# Shaping a minibinder against a bacterial L,D-transpeptidase domain

## The starting design

The starting design is a 63-residue, three-helix minibinder directed at a bacterial protein containing an L,D-transpeptidase catalytic domain.

Target: MDALAYINNILNQDDIYAGQVLVIPPLDLVVPTPDPDKVVNKLILVVLDEQKVYVYGNGELLKEFVVSSGTSKHPTVTGTYQIYVKLEWTTMSGPGYYLENVPHTMYFFKGYGLHGTYWHNNFGTPMSHGCVNLSLPDAETLYDWAEVGTTVRIVQSRDDL

Starting binder: QRYITEEEYRREFRRIVRFLRDLLRNSDREYSEYELARIVLEAFNGNVPINILFDAIDYVLSQ

A model of the two together, with the target as the first chain:
């Protein structure tokens, strides 16, 4: 295997287990008592067949956004994850793409994340290499609300809830 | 379209491995894979190829 083939194989590895399931029930709300004004149970629900994100706080729908998820060739992985890092700016690169200054990025599993998108406006249509693309204002809104540890649940259809 | 060359991969891999080793040598706590990823991404302001990052973490944790 030559060097470019080796690097491309590494860059194309999607290490998602078939059958990897983190079951977090839909928001059946348990509200901690210490601060009644604080939202403590946060959920970002991604419904792939709708190309929408639904934002829940303590079981209440707060916002919804039209998004663009991964194409059939590079699908967004279903499952239940937690945001592990938030980056106001990041560089995203891989086979066939190089994107500088991607704003409001929230990674939830390896290189999969939700982020702002300055390079297209085709929200509602799968466009990405697996990330969830939001418009610039929608990404900023979600980023300002979400925390490290916020649950991201990704389903193909609402029927899978 | 831009691809990462083998030389670029090795350079970035070694840079991340050095950072991770310095972090772990200077700390008593244990870190999860995603905690390490977060620390590196924050330290480099997101200027880290994400696949190389996870390769480097897997390498260091396998030592």
């Amino acid at each position: 295997m030559d060097a470019l083939a080796y690097i491309n194989n590494i860059l194309n590895q999607d290490d998602i287990y078939a059958g990897q399931v983190l079951v977090i029930p839909p928001l059946d709300l348990v509200v901690p008592t210490p601060d009644p004004d604080k939202v403590v149970n946060k959920l970002i629900l991604v419904v792939l067949d709708e190309q929408k994100v639904y934002v829940y706080g303590n079981g209440e729908l707060l916002k919804e956004f039209v998004v663009s998820s991964g194409t059939s060739k590079h699908p967004t992985v279903t499952g239940t994850y937690q945001i592990y890092v938030k980056l106001e700016w990041t560089t995203m690169s891989g086979p066939g793409y190089y994107l500088e200054n991607v704003p409001h990025t929230m990674y939830f599993f390896k290189g999969y994340g939700l982020h702002g998108t300055y390079w297209h406006n085709n929200f509602g249509t799968p466009m990405s290499h697996g990330c969830v693309n939001l418009s610039l204002p929608d990404a900023e809104t979600l980023y300002d609300w979400a925390e490290v540890g916020t649950t991201v649940r990704i389903v193909q259809s609402r029927d899978d809830l | 379209q831009r691809y990462i060359t083998e030389e670029e991969y090795r350079r970035e891999f070694r840079r991340i491995v050095r950072f991770l080793r310095d972090l772990l040598r200077n700390s008593d706590r244990e870190y999860s894979e995603y905690e390490l990823a977060r620390i590196v991404l924050e330290a480099f302001n997101g200027n880290v190829p994400i696949n190389i990052l996870f390769d480097a973490i897997d390498y260091v944790l396998s030592q």

Nothing here is measured; all structures and binding effects are computed predictions.

The binder's second helix lays Tyr34, Ala37, Arg38 and Leu41 over the target's Tyr84, Val85 and Leu87. The following loop hydrogen-bonds to target Thr90 and Thr91. In the third helix, Ile50 meets target Tyr107 and Gly111, while Phe54 meets target Tyr84 and Lys110. The binder's N-terminus rests on target Pro95, Gly96 and Tyr98.

## Round 1: Asp22Glu

Our model suggests that Asp22Glu enhances recognition of the target. Aspartate makes no steady contact, whereas glutamate, one methylene longer, reaches the target's Pro25. Binder Phe19, Tyr31 and Ile39 also gain contacts, so the benefit may be distributed. This becomes the running best.

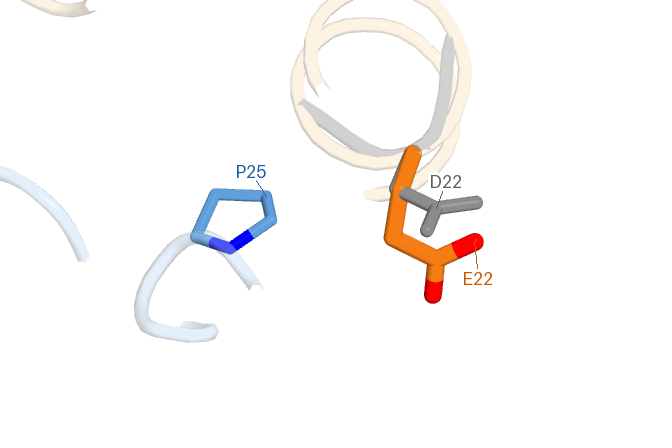
Asp22Glu by target Pro25, with the old binder laid onto the new pose, the old side chain gray, the new orange and target residues blue. Only one of the repeated predictions is pictured each time, with dashes for its possible hydrogen bonds; only those that persist from model to model count as bonds in the text.

## Round 2: Tyr31Ile

Tyr31Ile greatly weakens predicted affinity and is dropped. Tyrosine rests on the target's Val31, a contact the shorter, branched isoleucine cannot hold. The pose shifts, and the first helix loses contacts with target Val23 and Pro25.

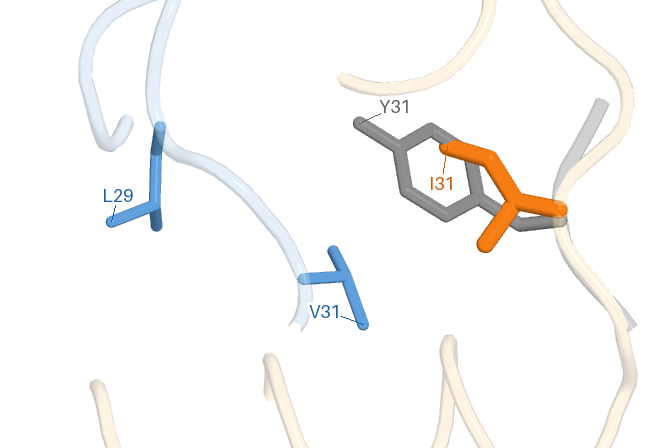
Tyr31Ile near target Leu29 and Val31.

## Round 3: Tyr31Phe

With Tyr31Phe, the modelled binder performs like the running best. Phenylalanine preserves the contact with target Val31, suggesting that the ring matters and the hydroxyl is dispensable. Tyrosine stays.

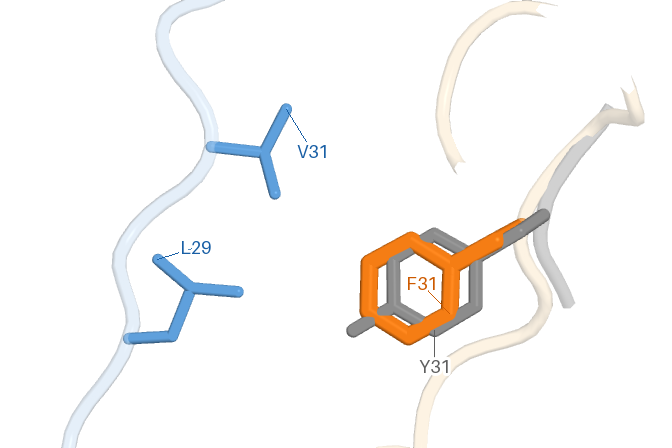
Tyr31Phe near target Leu29 and Val31.

## Round 4: Phe54Trp

For predicted binding, Phe54Trp is beneficial. Tryptophan keeps phenylalanine's packing against target Tyr84 and Lys110 and adds hydrogen bonds to Tyr84 and the Lys110 backbone. The indole's NH donor probably suits this partly polar site, although binder Asn47 loses its bond to target Thr91. The change is carried forward.

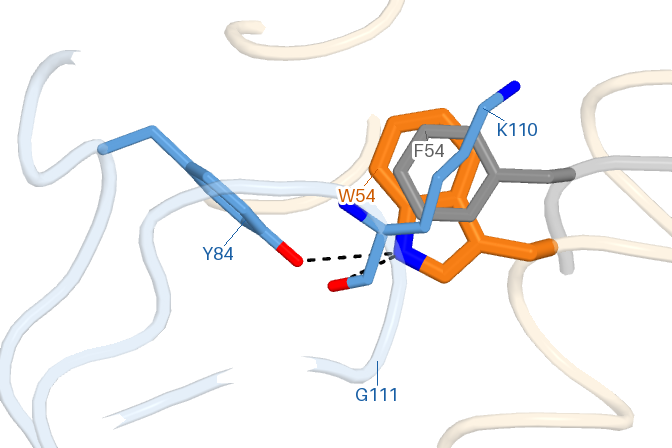
Phe54Trp beside target Tyr84, Lys110 and Gly111.

## Round 5: Arg14Tyr

The computed affinity with Arg14Tyr roughly equals that of the running best. Arginine lies along target Ile10, Leu11 and Gln13; tyrosine holds none of them. The pose shifts, and a new contact between binder Pro49 and target Tyr98 may compensate. Arginine stays.

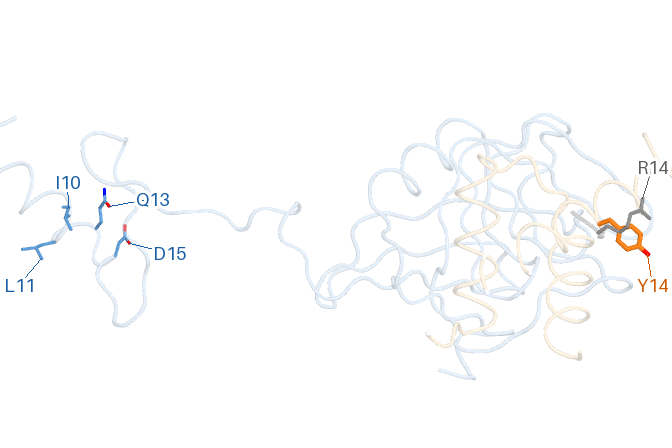
Arg14Tyr near target Ile10, Leu11, Gln13 and Asp15.

## Round 6: Glu35Gln + Val48Ala

Glu35Gln + Val48Ala leaves predicted binding level with the running best. Before and after, position 35 only grazes target Val31 and position 48 target Thr91, so their charge and bulk probably matter little. Neither change is kept.

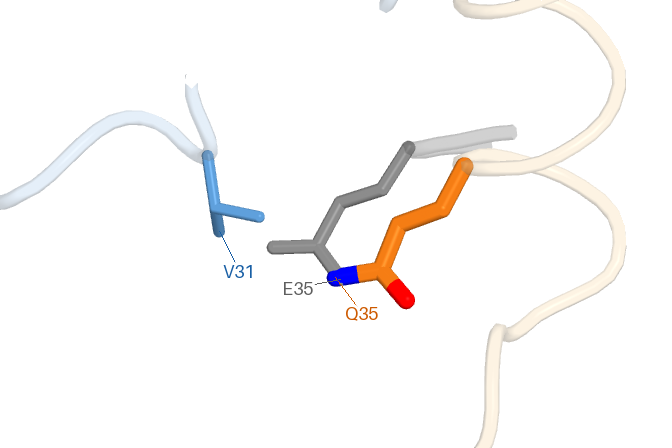
Glu35Gln near target Val31.

## Round 7: Phe13Leu + Ile50Leu

Our model suggests that Phe13Leu + Ile50Leu severely hinders recognition. Leu13 loses the phenyl ring's packing on target Ile7 and Leu11. Leu50 still meets target Tyr107 and Gly111, but lacks Ile50's backbone hydrogen bond to target Ser93. Either loss could be responsible, and both changes are dropped.

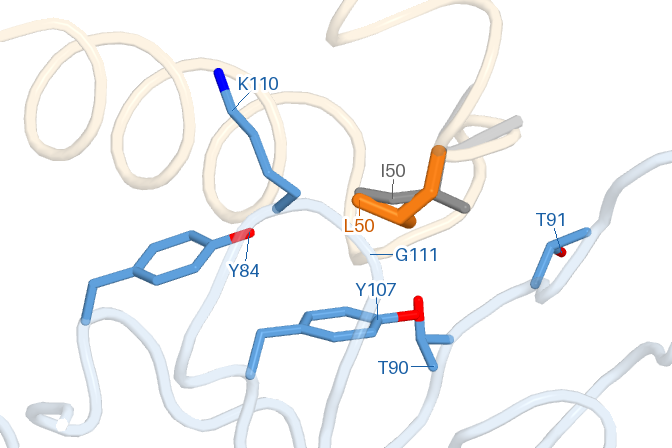
Ile50Leu among target Tyr84, Thr90, Thr91, Tyr107, Lys110 and Gly111, with the old binder laid onto the new pose.

## Round 8: Tyr59Phe

Tyr59Phe leaves predicted affinity about as it is. Tyrosine packs against target Ile7 and Leu11 and hydrogen-bonds to target Asn8, while phenylalanine makes no lasting contact. Why this costs so little is unclear. Tyrosine stays.

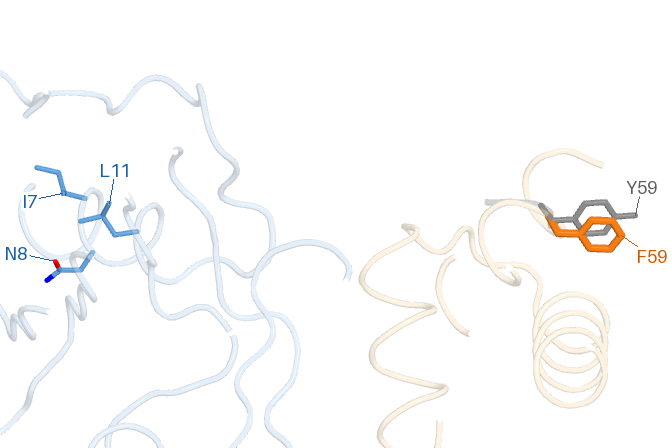
Tyr59Phe near target Ile7, Asn8 and Leu11.

## Round 9: Leu23Thr + Ile39Val

With Leu23Thr + Ile39Val, the modelled binder matches the running best. The smaller side chains withdraw from the target, position 23 from Pro25 and position 39 from Leu29 and Val31. These contacts appear dispensable, but neither change is adopted.

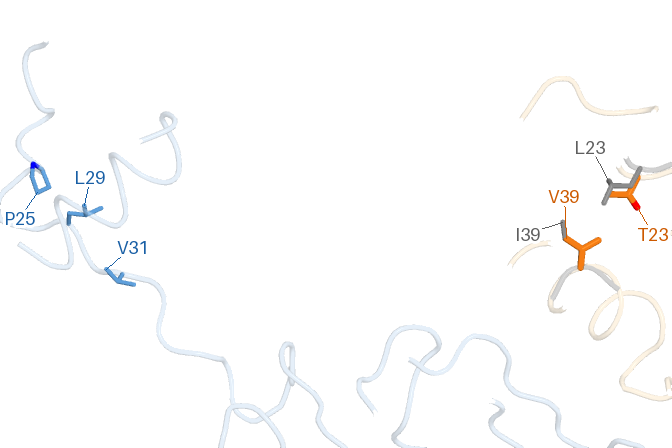
Ile39Val and Leu23Thr near target Pro25, Leu29 and Val31.

## Round 10: Tyr34His + Ala37Leu

For predicted binding, Tyr34His + Ala37Leu is very harmful, and the pair is dropped. Histidine keeps tyrosine's contact with target Tyr84 but loses target Phe109. Leucine adds target Val85 to alanine's contact with Tyr84, yet binder Gly46 loses its backbone bond to target Thr91. The added bulk may unseat the second helix.

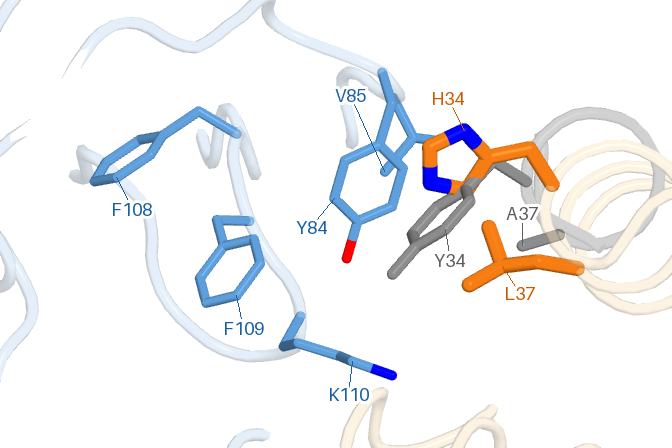
Tyr34His and Ala37Leu beside target Tyr84, Val85, Phe108, Phe109 and Lys110.

## Round 11: Glu42Leu + Ile50Asn

The computed affinity with Glu42Leu + Ile50Asn exceeds that of the running best. Glutamate only skims target Val85, whereas leucine nestles against target Leu29 and Val85, a hydrophobic match. Asn50 retains target Tyr107, adds target Met92 and hydrogen-bonds to the target backbone at Ser93 and Gly111, which isoleucine's side chain cannot do. Both changes are carried forward, with their separate contributions unresolved.

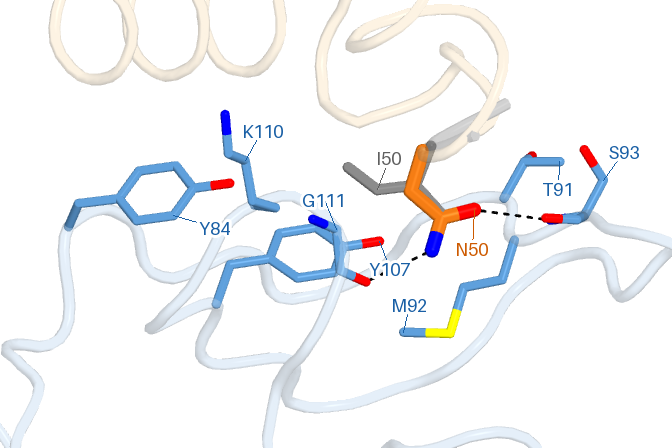
Ile50Asn among target Tyr84, Thr91, Met92, Ser93, Tyr107, Lys110 and Gly111.

## Round 12: Tyr34Glu

Tyr34Glu keeps predicted binding level with the running best. Glutamate still touches target Tyr84 but gives up target Phe109 and a hydrogen bond to the target's Lys110 backbone; binder Glu33 also loses its salt bridge to Lys110. This tolerance casts suspicion on Ala37Leu in round 10, without isolating it. Tyrosine stays.

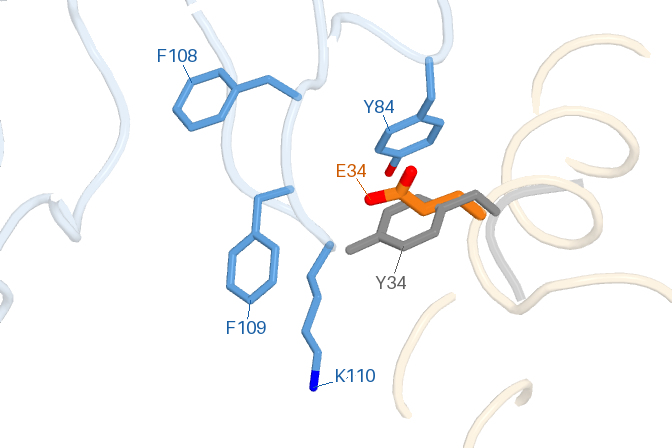
Tyr34Glu beside target Tyr84, Phe108, Phe109 and Lys110.

## Round 13: Ile4Leu + Asn51Asp

Our model suggests that Ile4Leu + Asn51Asp hinders recognition. Both positions keep their target partners, Tyr98 and Ser93 respectively, but the pose shifts and binder Arg2 loses its backbone bond to Tyr98. The altered branching or the added charge could be the cause. Both changes are dropped.

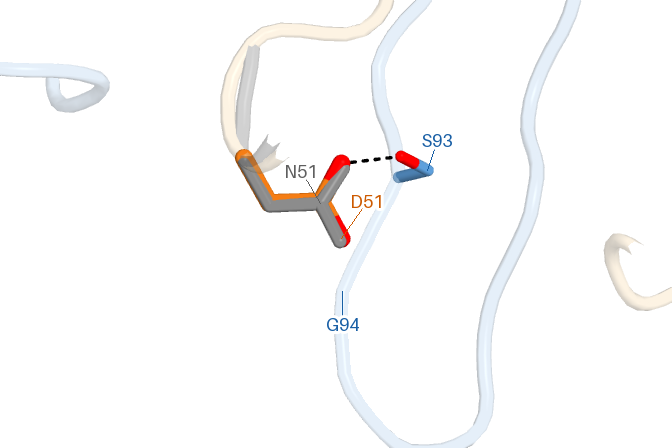
Asn51Asp by target Ser93 and Gly94, with the old binder laid onto the new pose.

## Round 14: Leu42His

Leu42His leaves predicted affinity essentially unchanged. Histidine keeps leucine's contact with target Val85 but not with target Leu29. A strictly hydrophobic residue thus seems unnecessary, hinting that Asn50 matters more in round 11. Leucine stays.

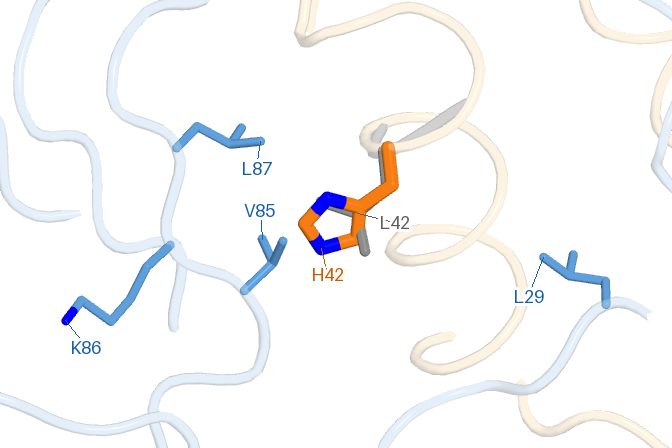
Leu42His near target Leu29, Val85, Lys86 and Leu87.

## Round 15: Leu41Ser

With Leu41Ser, the modelled binder underperforms the running best. Leucine spans target Val85, Leu87 and Tyr107, whereas small, polar serine reaches only Leu87, probably leaving this hydrophobic patch underfilled. The change is dropped.

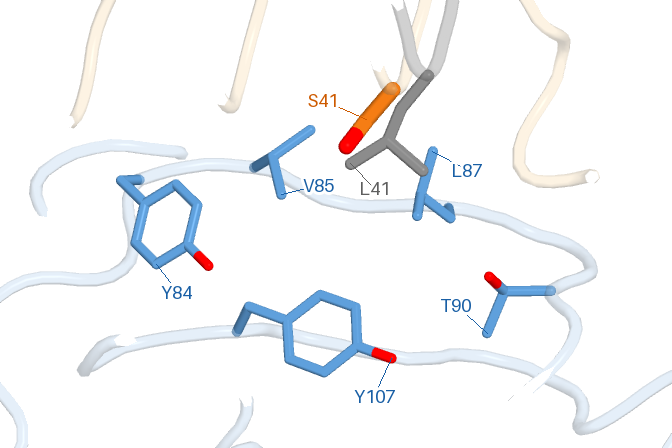
Leu41Ser among target Tyr84, Val85, Leu87, Thr90 and Tyr107.

## Round 16: Arg10Asp + Pro49Ala

For predicted binding, Arg10Asp + Pro49Ala is inconsequential. Aspartate loses arginine's contact with target Ile10, and alanine only brushes target Thr91, where proline packs. The pose shifts, and a new salt bridge from binder Arg2 to target Glu100 may offset these losses. Neither change is kept.

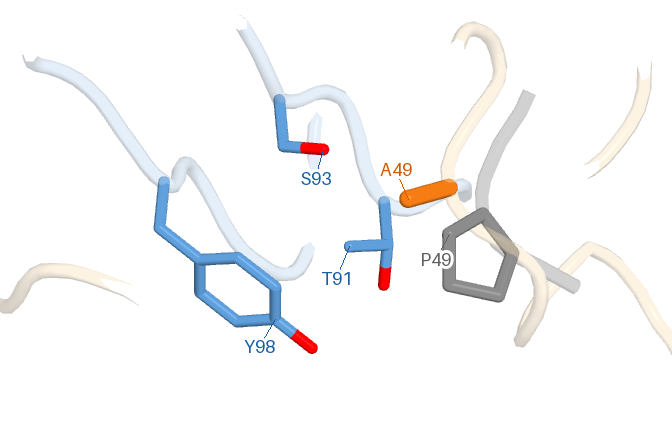
Pro49Ala near target Thr91, Ser93 and Tyr98.

## Round 17: Tyr9Leu + Arg18Leu

The computed affinity with Tyr9Leu + Arg18Leu trails the running best by a wide margin. Leu9 loses tyrosine's faint contact with target Tyr6 and Ile10, and uncharged Leu18 cannot replace arginine's salt bridge to target Asp15. That bridge is a plausible cause, though bonds to target Tyr98 and Lys110 also disappear. Both changes are dropped.

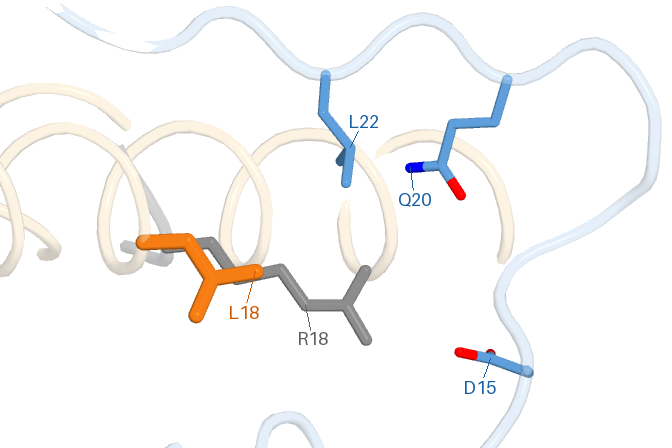
Arg18Leu near target Asp15, Gln20 and Leu22.

## Round 18: Arg10Met + Asn50Leu

Arg10Met + Asn50Leu sends predicted binding far below the running best. Methionine loses target Ile10, while leucine keeps target Tyr107 and Gly111 but forfeits target Met92 and both of asparagine's hydrogen bonds. The pose shifts, and the binder's N-terminus releases target Tyr98. Since round 16 tolerates losing Arg10, Leu50 is the likelier cause. Both changes are dropped.

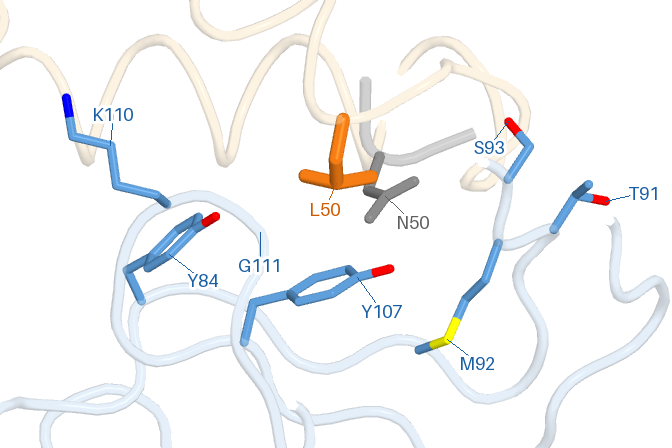
Asn50Leu among target Tyr84, Thr91, Met92, Ser93, Tyr107, Lys110 and Gly111.

## The final design

The best design overall comes from round 11 and carries Asp22Glu + Glu42Leu + Ile50Asn + Phe54Trp. It is predicted to bind far better than the start, through a confidently modelled interface.

Final binder: QRYITEEEYRREFRRIVRFLRELLRNSDREYSEYELARIVLLAFNGNVPNNILWDAIDYVLSQ

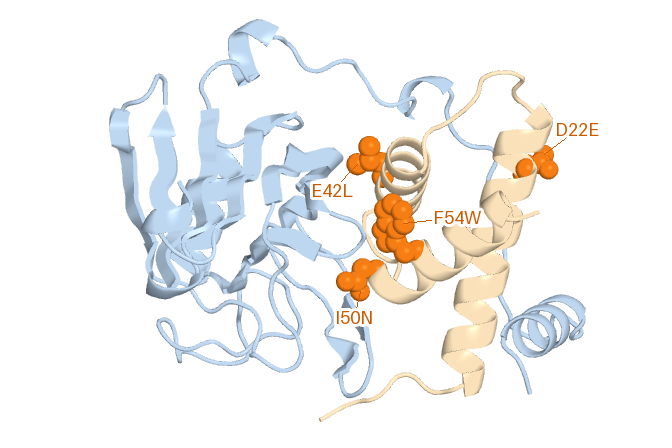
The whole final complex, with the target pale blue, the binder pale orange and side chains that differ from the start as orange spheres.

## What this target wants

The predictions favor hydrophobic packing combined with hydrogen bonds to the target's backbone. The binder does best with a sizeable hydrophobe at 41 over target Val85, Leu87 and Tyr107, and tryptophan at 54 against target Tyr84 and Lys110. A small amide at 50, bonding to target Ser93 and Gly111, also appears favorable. An aromatic ring at 31 and glutamate at 22 are preferred, although neither holds a steady contact in the final model. Binder positions 34 and 42 allow some variation.

Paired changes tentatively support keeping binder Phe13 against target Ile7 and Leu11, Arg18 opposite target Asp15, and a small residue at 37. The predictions discourage isoleucine at 31, serine at 41, Ile4Leu + Asn51Asp, and leucine at 50, which appears in two sharply poorer designs.